Designing a minibinder for ribulose-phosphate 3-epimerase

The target is ribulose-phosphate 3-epimerase from Mycobacterium bovis.

Target sequence: MAGSTGGPLIAPSILAADFARLADEAAAVNGADWLHVDVMDGHFVPNLTIGLPVVESLLAVTDIPMDCHLMIDNPDRWAPPYAEAGAYNVTFHAEATDNPVGVARDIRAAGAKAGISVKPGTPLEPYLDILPHFDTLLVMSVEPGFGGQRFIPEVLSKVRAVRKMVDAGELTILVEIDGGINDDTIEQAAEAGVDCFVAGSAVYGADDPAAAVAALRRQAGAASLHLSL

Starting binder sequence: GKEAQEALDAFLDQFTKQYREFAKANKGKAKSIDGQFQLFDEEYPELLEENERLYAEYFKAEEEEEAEAAQ

Co-folded model of the target and the binder:
């Protein structure tokens, strides 16, 4: 369910990193479970970040499994190329397509894990029946495209609903959270049932990013109710 | 409900416009996109507070609708 050791996964977000020094920034977190890459196209969200050539360059310089979060229009067309490039997990937004199952199938056929994300204001209920087609559910705890906003604890109701299904054996999916994760918020997210925690400034703003990853992982593990003791 | 959703959408549109103006005026002051957002939050803490309030109202309205439907 969770990472290779059965414990919580920490995924540093390079949105908090210096884009002029990405190879060094990836090396600085060389104990992380995933490396989280936020792809924004300026249409689905009001910011523009990086795309496939940058992801390909990063894949050449790090062994950390790459977690691509695609905040883009038309993931039907553009998500599979990230999987073909070698991303470990490719997540697209439910709000960006009317054929999420088809996108998931194409991502998996290209060799990656398929993820689906919902914005804080997007109800999860309409998507519950399709979750079996996905490996990862990314619950946004801030509005995507804005980074640095405060954690929205009300999204944890979505986490608890899915965790209940997973614990009952009705669903197999990794629950990921992104937005406002730090030492003040990670415990409630872990207690609610999150498996994988995306953290930006809490990691890259620390004097020692690798130590910050380890500390967050320990804190999440201590608070989790669904991971083995 | 619909009113809470519309208020949230209108706020996010306003937030986006204000952030874009701020980002133009403060280009290059942070070394990361998250760093730029942090500078914005420090300049406009009232927008962050309003964002938190509007999401709280949105989820309260959703809980009320779910409770009514489940009766």
């Amino acid at each position: 369910m969770a990472g290779s050791t059965g414990g919580p996964l920490i995924a540093p977000s390079i949105l908090a990193a210096d884009f002029a020094r990405l190879a060094d920034e990836a090396a600085a977190v060389n104990g992380a479970d995933w490396l989280h890459v936020d792809v924004m196209d300026g249409h689905f969200v009001p910011n523009l970040t990086i795309g496939l050539p940058v992801v390909e360059s990063l894949l050449a310089v790090t062994d950390i499994p790459m977690d691509c979060h695609l905040m883009i229009d038309n993931p039907d067309r553009w998500a599979p190329p990230y999987a073909e490039a070698g991303a470990y997990n490719v997540t697209f937004h439910a709000e960006a397509t009317d054929n999420p199952v088809g996108v998931a199938r194409d991502i998996r056929a290209a060799g990656a894990k398929a993820g689906i994300s919902v914005k804080p204001g997007t109800p999860l209920e309409p998507y519950l029946d399709i979750l079996p087609h996905f490996d990862t559910l990314l619950v946004m705890s801030v509005e995507p495209g804005f980074g640095g906003q405060r954690f929205i604890p009300e999204v944890l109701s979505k986490v608890r609903a899915v965790r209940k299904m997973v614990d009952a054996g009705e669903l197999t999916i990794l629950v990921e959270i992104d937005g406002g994760i730090n030492d003040d918020t990670i415990e409630q997210a872990a207690e609610a049932g999150v498996d994988c925690f995306v953290a930006g400034s809490a990691v890259y703003g620390a004097d020692d990013p690798a130590a910050a990853v380890a500390a967050l992982r320990r804190q999440a593990g201590a608070a989790s109710l669904h991971l083995s003791l | 409900g619909k009113e809470a959703q519309e208020a949230l959408d209108a706020f996010l549109d306003q937030f986006t416009k204000q952030y874009r103006e701020f980002a133009k005026a403060n280009k290059g002051k942070a070394k990361s996109i998250d760093g730029q957002f942090q500078l914005f939050d420090e300049e406009y803490p009232e927008l962050l507070e309003e964002n938190e309030r509007l999401y709280a109202e949105y989820f309260k309205a959703e809980e009320e609708e779910e409770a009514e439907a489940a009766q």

All structures and outcomes here are computed predictions, plausible but not confirmed by measurement.

Q: What does Phe15Leu/Asp41Glu, in helices 1 and 2 of the binder, do to the starting design?

A: The variant scores above the start and becomes the reference, the design on which new mutations are made and judged. Binder Leu15 rests against target Phe146, as the phenylalanine did. Asp41 only grazed target Gly148 and Gln149, whereas glutamate, one carbon longer, settles against Gly148. This comparison cannot divide the credit between the two mutations.

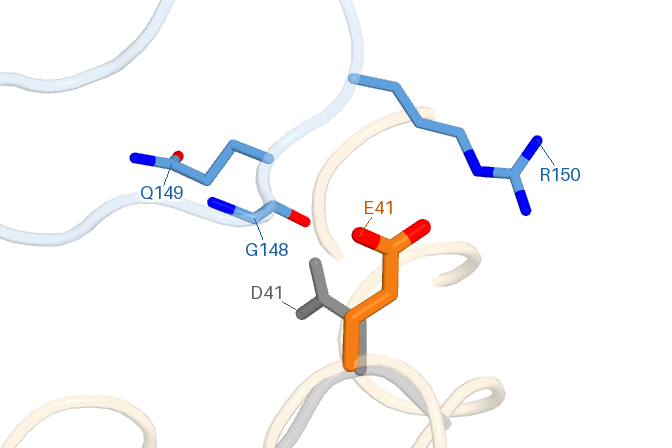
Asp41Glu, with the old side chain in gray, the new one in orange, and target Gly148, Gln149 and Arg150 in blue. Dashes in these pictures mark polar contacts in a single prediction; some don't hold up in repeat predictions, and the text doesn't count them.

Q: How does Gln38Ser, in helix 2, fare?

A: It is predicted to bind more weakly, so Gln38 stays. Glutamine hydrogen-bonds to target Ser201, while serine, probably too short to span the gap, finds no lasting partner. Binder Asn51 also loses its hydrogen bond to target Gln149, and binder Glu52 its packing against target Arg150.

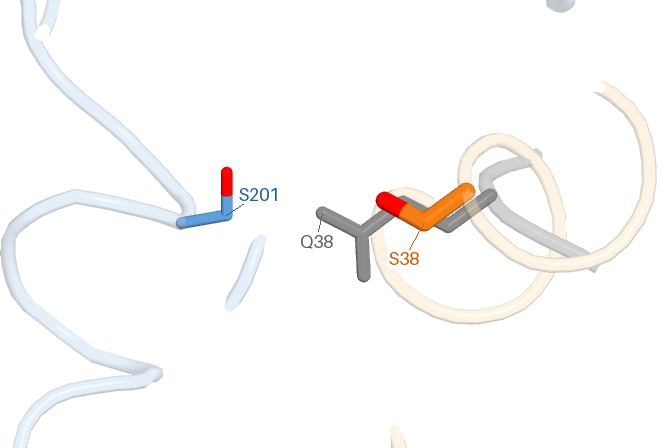
Gln38Ser, shown with target Ser201.

Q: What comes of Leu48Met, in helix 3?

A: It scores about level with the reference, which keeps leucine. Both hydrophobic side chains lie against target Gly148, with methionine trading target Gln149 for Arg150. Binder Arg20 and Asn51 gain hydrogen bonds to the target backbone while Gln38 loses its bond to target Ser201, so the changes may cancel.

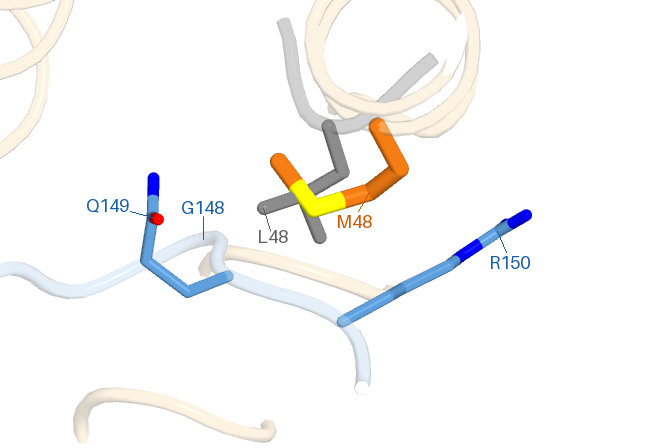
Leu48Met beside target Gly148, Gln149 and Arg150.

Q: What is the effect of Phe37Ser/Phe59Asn, in helices 2 and 3?

A: The calculation strongly disfavors the pair, and it is dropped. In the reference, binder Phe37 covers target Phe146 and Gly147, and binder Phe59 meets target Ile152 and Glu154. The variant cannot be placed reliably on the target, so its contacts are unknown. Small polar residues probably cannot replace the broad surfaces of the rings, though either mutation could be mainly responsible.

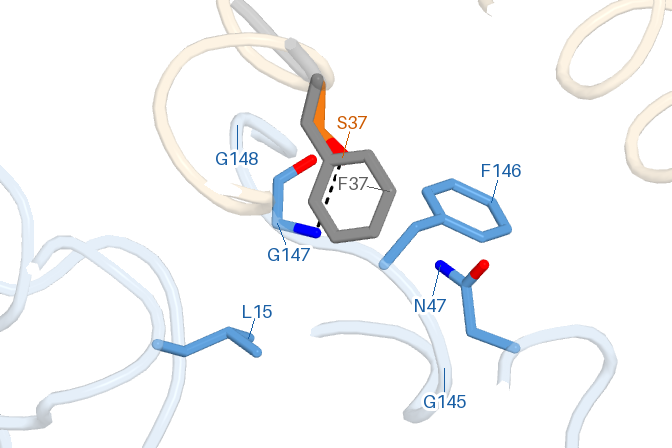
Phe37Ser with target Leu15, Asn47 and Gly145 through Gly148.

Q: How does Ile33Val, at the start of helix 2, compare?

A: This variant is a better predicted binder and becomes the reference. Valine preserves the backbone-to-backbone hydrogen bond with target Leu15 and the hydrophobic contact with target Leu15 and Phe19, but no longer reaches target Thr49. The smaller branched side chain may fit more comfortably, although no new contact explains the gain.

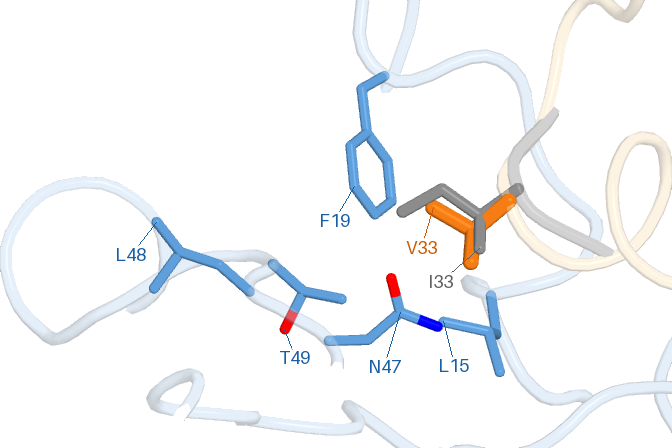
Ile33Val among target Leu15, Phe19, Asn47, Leu48 and Thr49.

Q: What happens with Tyr55His, in helix 3?

A: It scores far below the reference, and tyrosine is retained. The tyrosine ring lies against target Pro120 and Ile152 while its hydroxyl hydrogen-bonds to target Glu143. With histidine, no dependable binding arrangement emerges. Its shorter, more polar side chain plausibly cannot do both jobs.

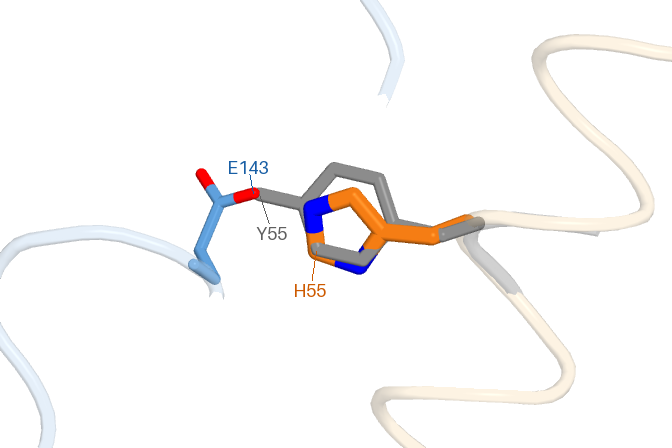
Tyr55His and target Glu143, with the old binder laid onto the new pose.

Q: What does Lys31Thr do in the loop before helix 2?

A: Predicted binding is about the same, and Lys31 remains. Lysine only skims target Ala17, Asp18 and Phe19, while threonine sits against Asp18. Meanwhile binder Glu41 exchanges its contacts with target Gly148 for a salt bridge to target Arg150, with no evident net benefit.

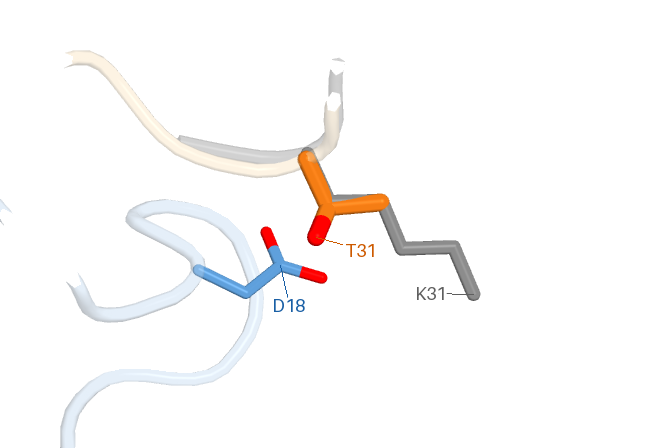
Lys31Thr next to target Asp18.

Q: How does the design respond to Thr16Ala, in helix 1?

A: It is predicted to bind more tightly, and Ala16 joins the reference. Alanine keeps threonine's contact with target Pro46 and also meets target Phe146, as binder Tyr19 now does. A small nonpolar residue may let the helix approach these rings more closely, and alanine's preference for helices could also help.

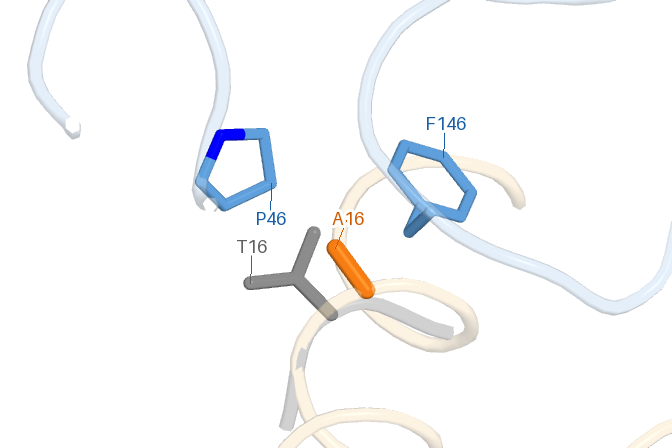
Thr16Ala with target Pro46 and Phe146.

Q: And Phe11His, also in helix 1?

A: The calculation is essentially indifferent, so Phe11 stays. Neither ring makes sustained contact with the target, which probably explains the tolerance. Contacts elsewhere shift both ways: binder Glu41 gains a salt bridge to target Arg150, for example, while binder Phe40 leaves target Gly147 and Gly148.

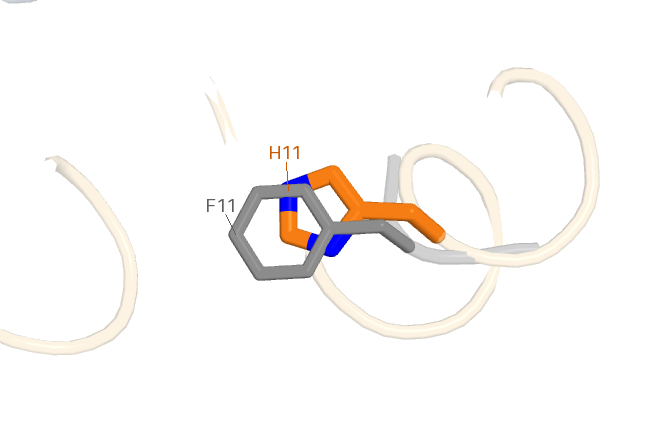
Phe11His, with no target residue near enough to draw.

Q: What follows from Val33Leu, in helix 2?

A: The variant scores roughly even with the reference and is not adopted. Leucine maintains the backbone hydrogen bond and packing with target Leu15 but loses target Phe19, while binder Asn51 picks up contact with target Gln149. The extra carbon appears to be accommodated without adding anything.

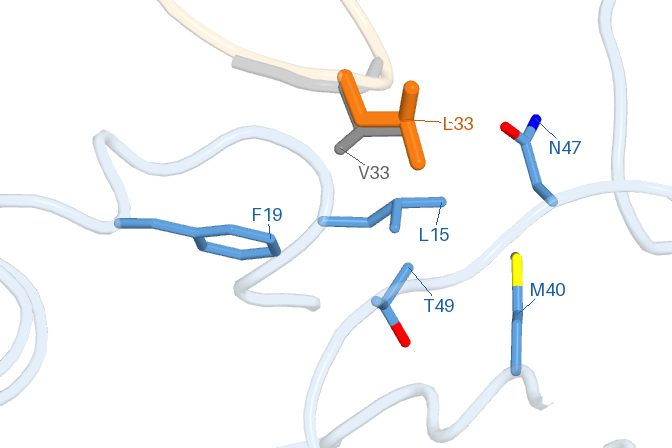
Val33Leu among target Leu15, Phe19, Met40, Asn47 and Thr49.

Q: What about Val33Trp at the same position?

A: It is a poorer predicted binder, and valine stays. Tryptophan keeps valine's contacts and spreads onto target Met40, Asn47, Thr49 and Gly145 through Gly147. However, binder Ser32 and Gln38 lose their hydrogen bonds to target Ala16 and Ser201, and binder Tyr19 shifts from target Phe146 to Asn47. The bulky ring may displace its neighbors, so touching more of the target need not help.

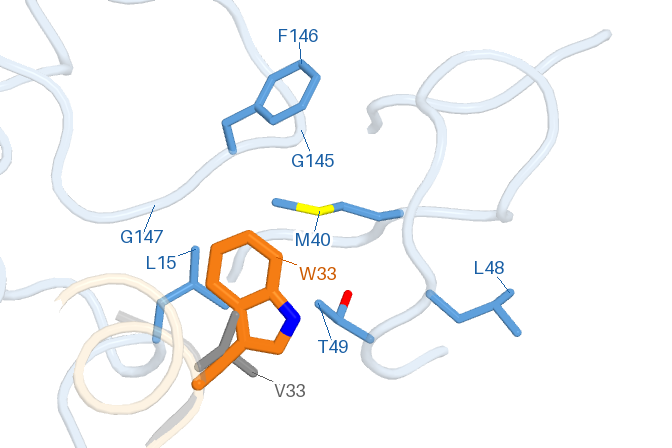
Val33Trp with target Leu15, Met40, Leu48, Thr49 and Gly145 through Gly147.

Q: How does Gln5Lys, early in helix 1, turn out?

A: The mutation is computed to be favorable and is carried into the reference. Glutamine and lysine both merely brush target Gly121, so the contacts do not explain the result. A longer-range effect of adding positive charge to an acidic binder is one possibility.

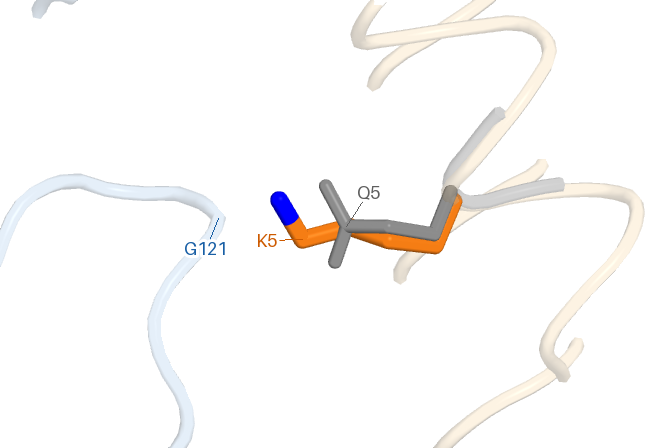
Gln5Lys near target Gly121.

Q: What does Lys31Thr/Glu41Ala, in the loop and helix 2, produce?

A: This variant scores below the reference, and neither mutation is kept. Position 31 stays at the fringe of the interface. Ala41 still touches target Gly148 but cannot make glutamate's hydrogen bonds to the backbone of target Gly148 and Gln149, and binder Phe40 loses target Gly147 and Gly148. Since Lys31Thr alone was neutral in an earlier reference, Glu41Ala is the likelier cause.

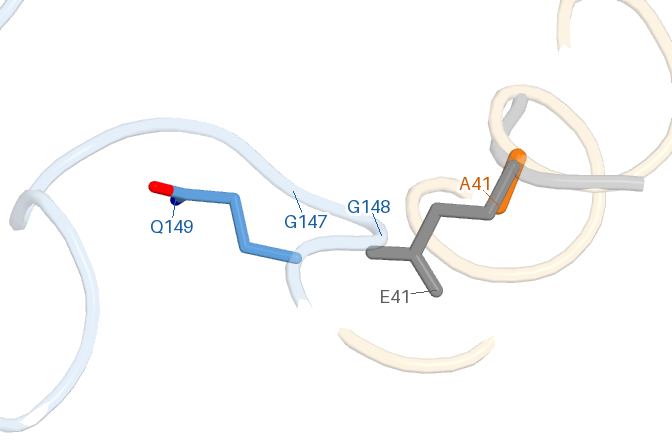
Glu41Ala beside target Gly147, Gly148 and Gln149.

Q: How does Glu41Tyr compare with the reference?

A: It is about as good a predicted binder, and Glu41 remains. Tyrosine also gives up the backbone hydrogen bonds while staying against target Gly148, so those bonds seem dispensable. Its ring may compensate by covering the glycine-rich target loop in a way alanine cannot.

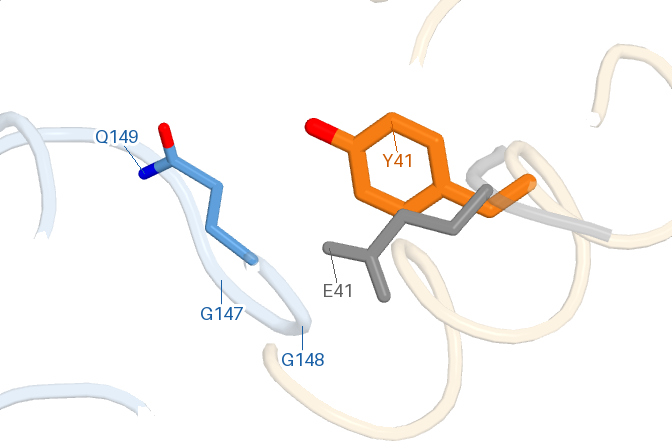
Glu41Tyr beside target Gly147, Gly148 and Gln149.

Q: What happens when Leu15Phe restores the starting residue in the binder's helix 1?

A: The reversal is disfavored by the calculation, so leucine stays. Either residue contacts target Phe146, but with phenylalanine, binder Leu12 and Tyr19 lose touch with that ring, perhaps through crowding. This isolates a benefit of binder Leu15 in the current reference and suggests that it contributed to the first variant's gain.

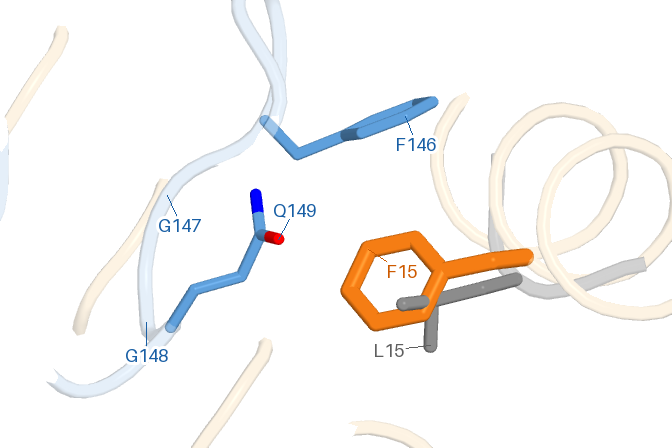
Leu15Phe with target Phe146 through Gln149.

Q: What is the result of Asp34Glu, in helix 2?

A: Predicted binding hardly changes, and Asp34 is retained. Both residues hydrogen-bond through their backbone to target Leu15 and rest on target Ala16. The longer glutamate also reaches target Gly200 and hydrogen-bonds to target Ser201. Against that, binder Leu12 loses target Phe146 and binder Ala16 loses target Pro46, which may offset the new polar contacts.

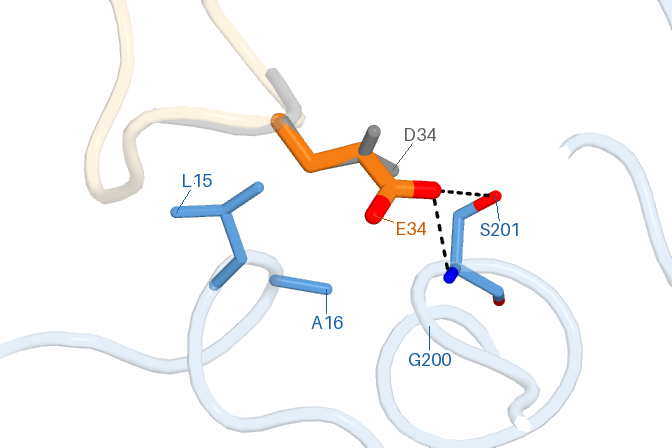
Asp34Glu with target Leu15, Ala16, Gly200 and Ser201.

Q: How does Val33Leu fare now that the reference carries Lys5?

A: It scores slightly below the reference, and valine is kept. Leucine again holds on to target Leu15 and loses target Phe19. Binder Asp34 gains a hydrogen bond to the backbone of target Ser201, but binder Ala16 and Phe37 lose target Pro46 and Gly145, respectively. Taken together, the two leucine variants suggest a neutral to mildly poorer fit.

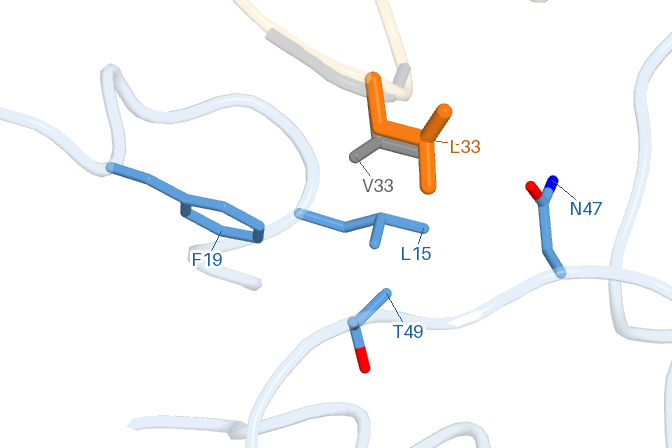
Val33Leu among target Leu15, Phe19, Asn47 and Thr49.

Q: What does Leu48Trp do in helix 3?

A: It is computed to be unfavorable, leaving the reference unchanged. Leucine spans target Gly148, Gln149 and Arg150, whereas tryptophan touches only Gln149. Binder Asp34 gains contacts, but binder Leu12 and Ala16 come away from target Phe146. The large rigid ring probably fits poorly in a space that accepts leucine or methionine.

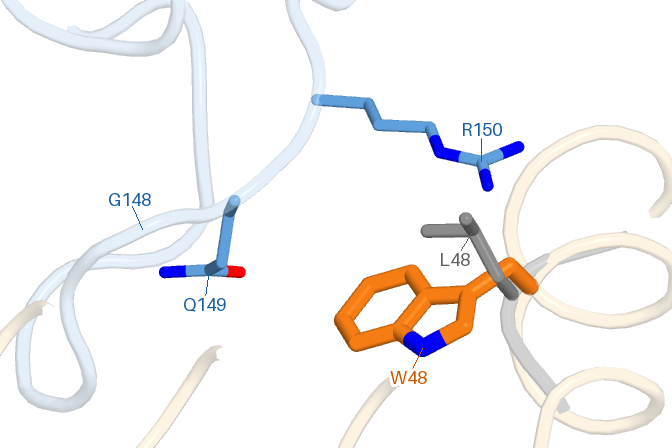
Leu48Trp beside target Gly148, Gln149 and Arg150.

The best design overall carries Gln5Lys/Phe15Leu/Thr16Ala/Ile33Val/Asp41Glu. It scores far above the start, and its interface is predicted with confidence.

Final binder sequence: GKEAKEALDAFLDQLAKQYREFAKANKGKAKSVDGQFQLFEEEYPELLEENERLYAEYFKAEEEEEAEAAQ

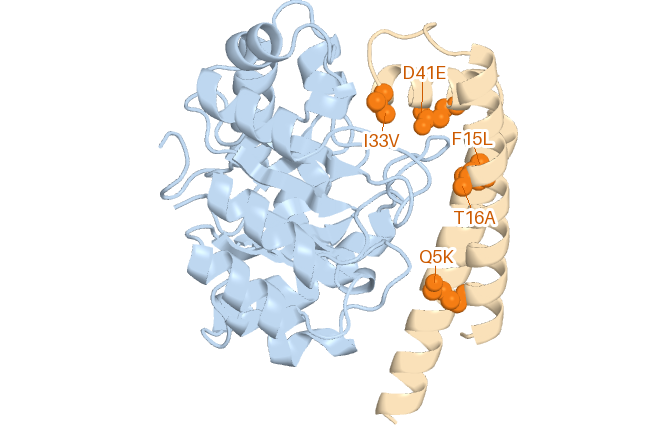
The whole final complex, with the target in pale blue, the binder in pale orange and the side chains that differ from the start as orange spheres.

The predictions favor a binder that fits closely around the target loop from Glu143 to Arg150. Binder Leu12, Leu15, Ala16, Tyr19 and Phe37 gather around target Phe146, with leucine preferred to phenylalanine at position 15 and alanine to threonine at 16. Farther along that loop, binder position 41 does well with a long side chain, glutamate or tyrosine, and position 48 with a medium-sized hydrophobic one, leucine or methionine. At target Leu15, binder positions 33 and 34 supply backbone hydrogen bonds, with compact valine favored at 33 and either acidic residue accepted at 34.

The predictions also favor keeping binder Tyr55 for its ring and its hydrogen bond to target Glu143, Gln38 for its reach to target Ser201, and the aromatic Phe37 and Phe59, which were tested only together. Binder Lys5 is favored for no clear structural reason, while the changes tried singly at 11 and 31 matter little. The changes to avoid are histidine at 55, small polar replacements for the Phe37 and Phe59 pair, serine at 38, probably alanine at 41, and tryptophan at 33 or 48.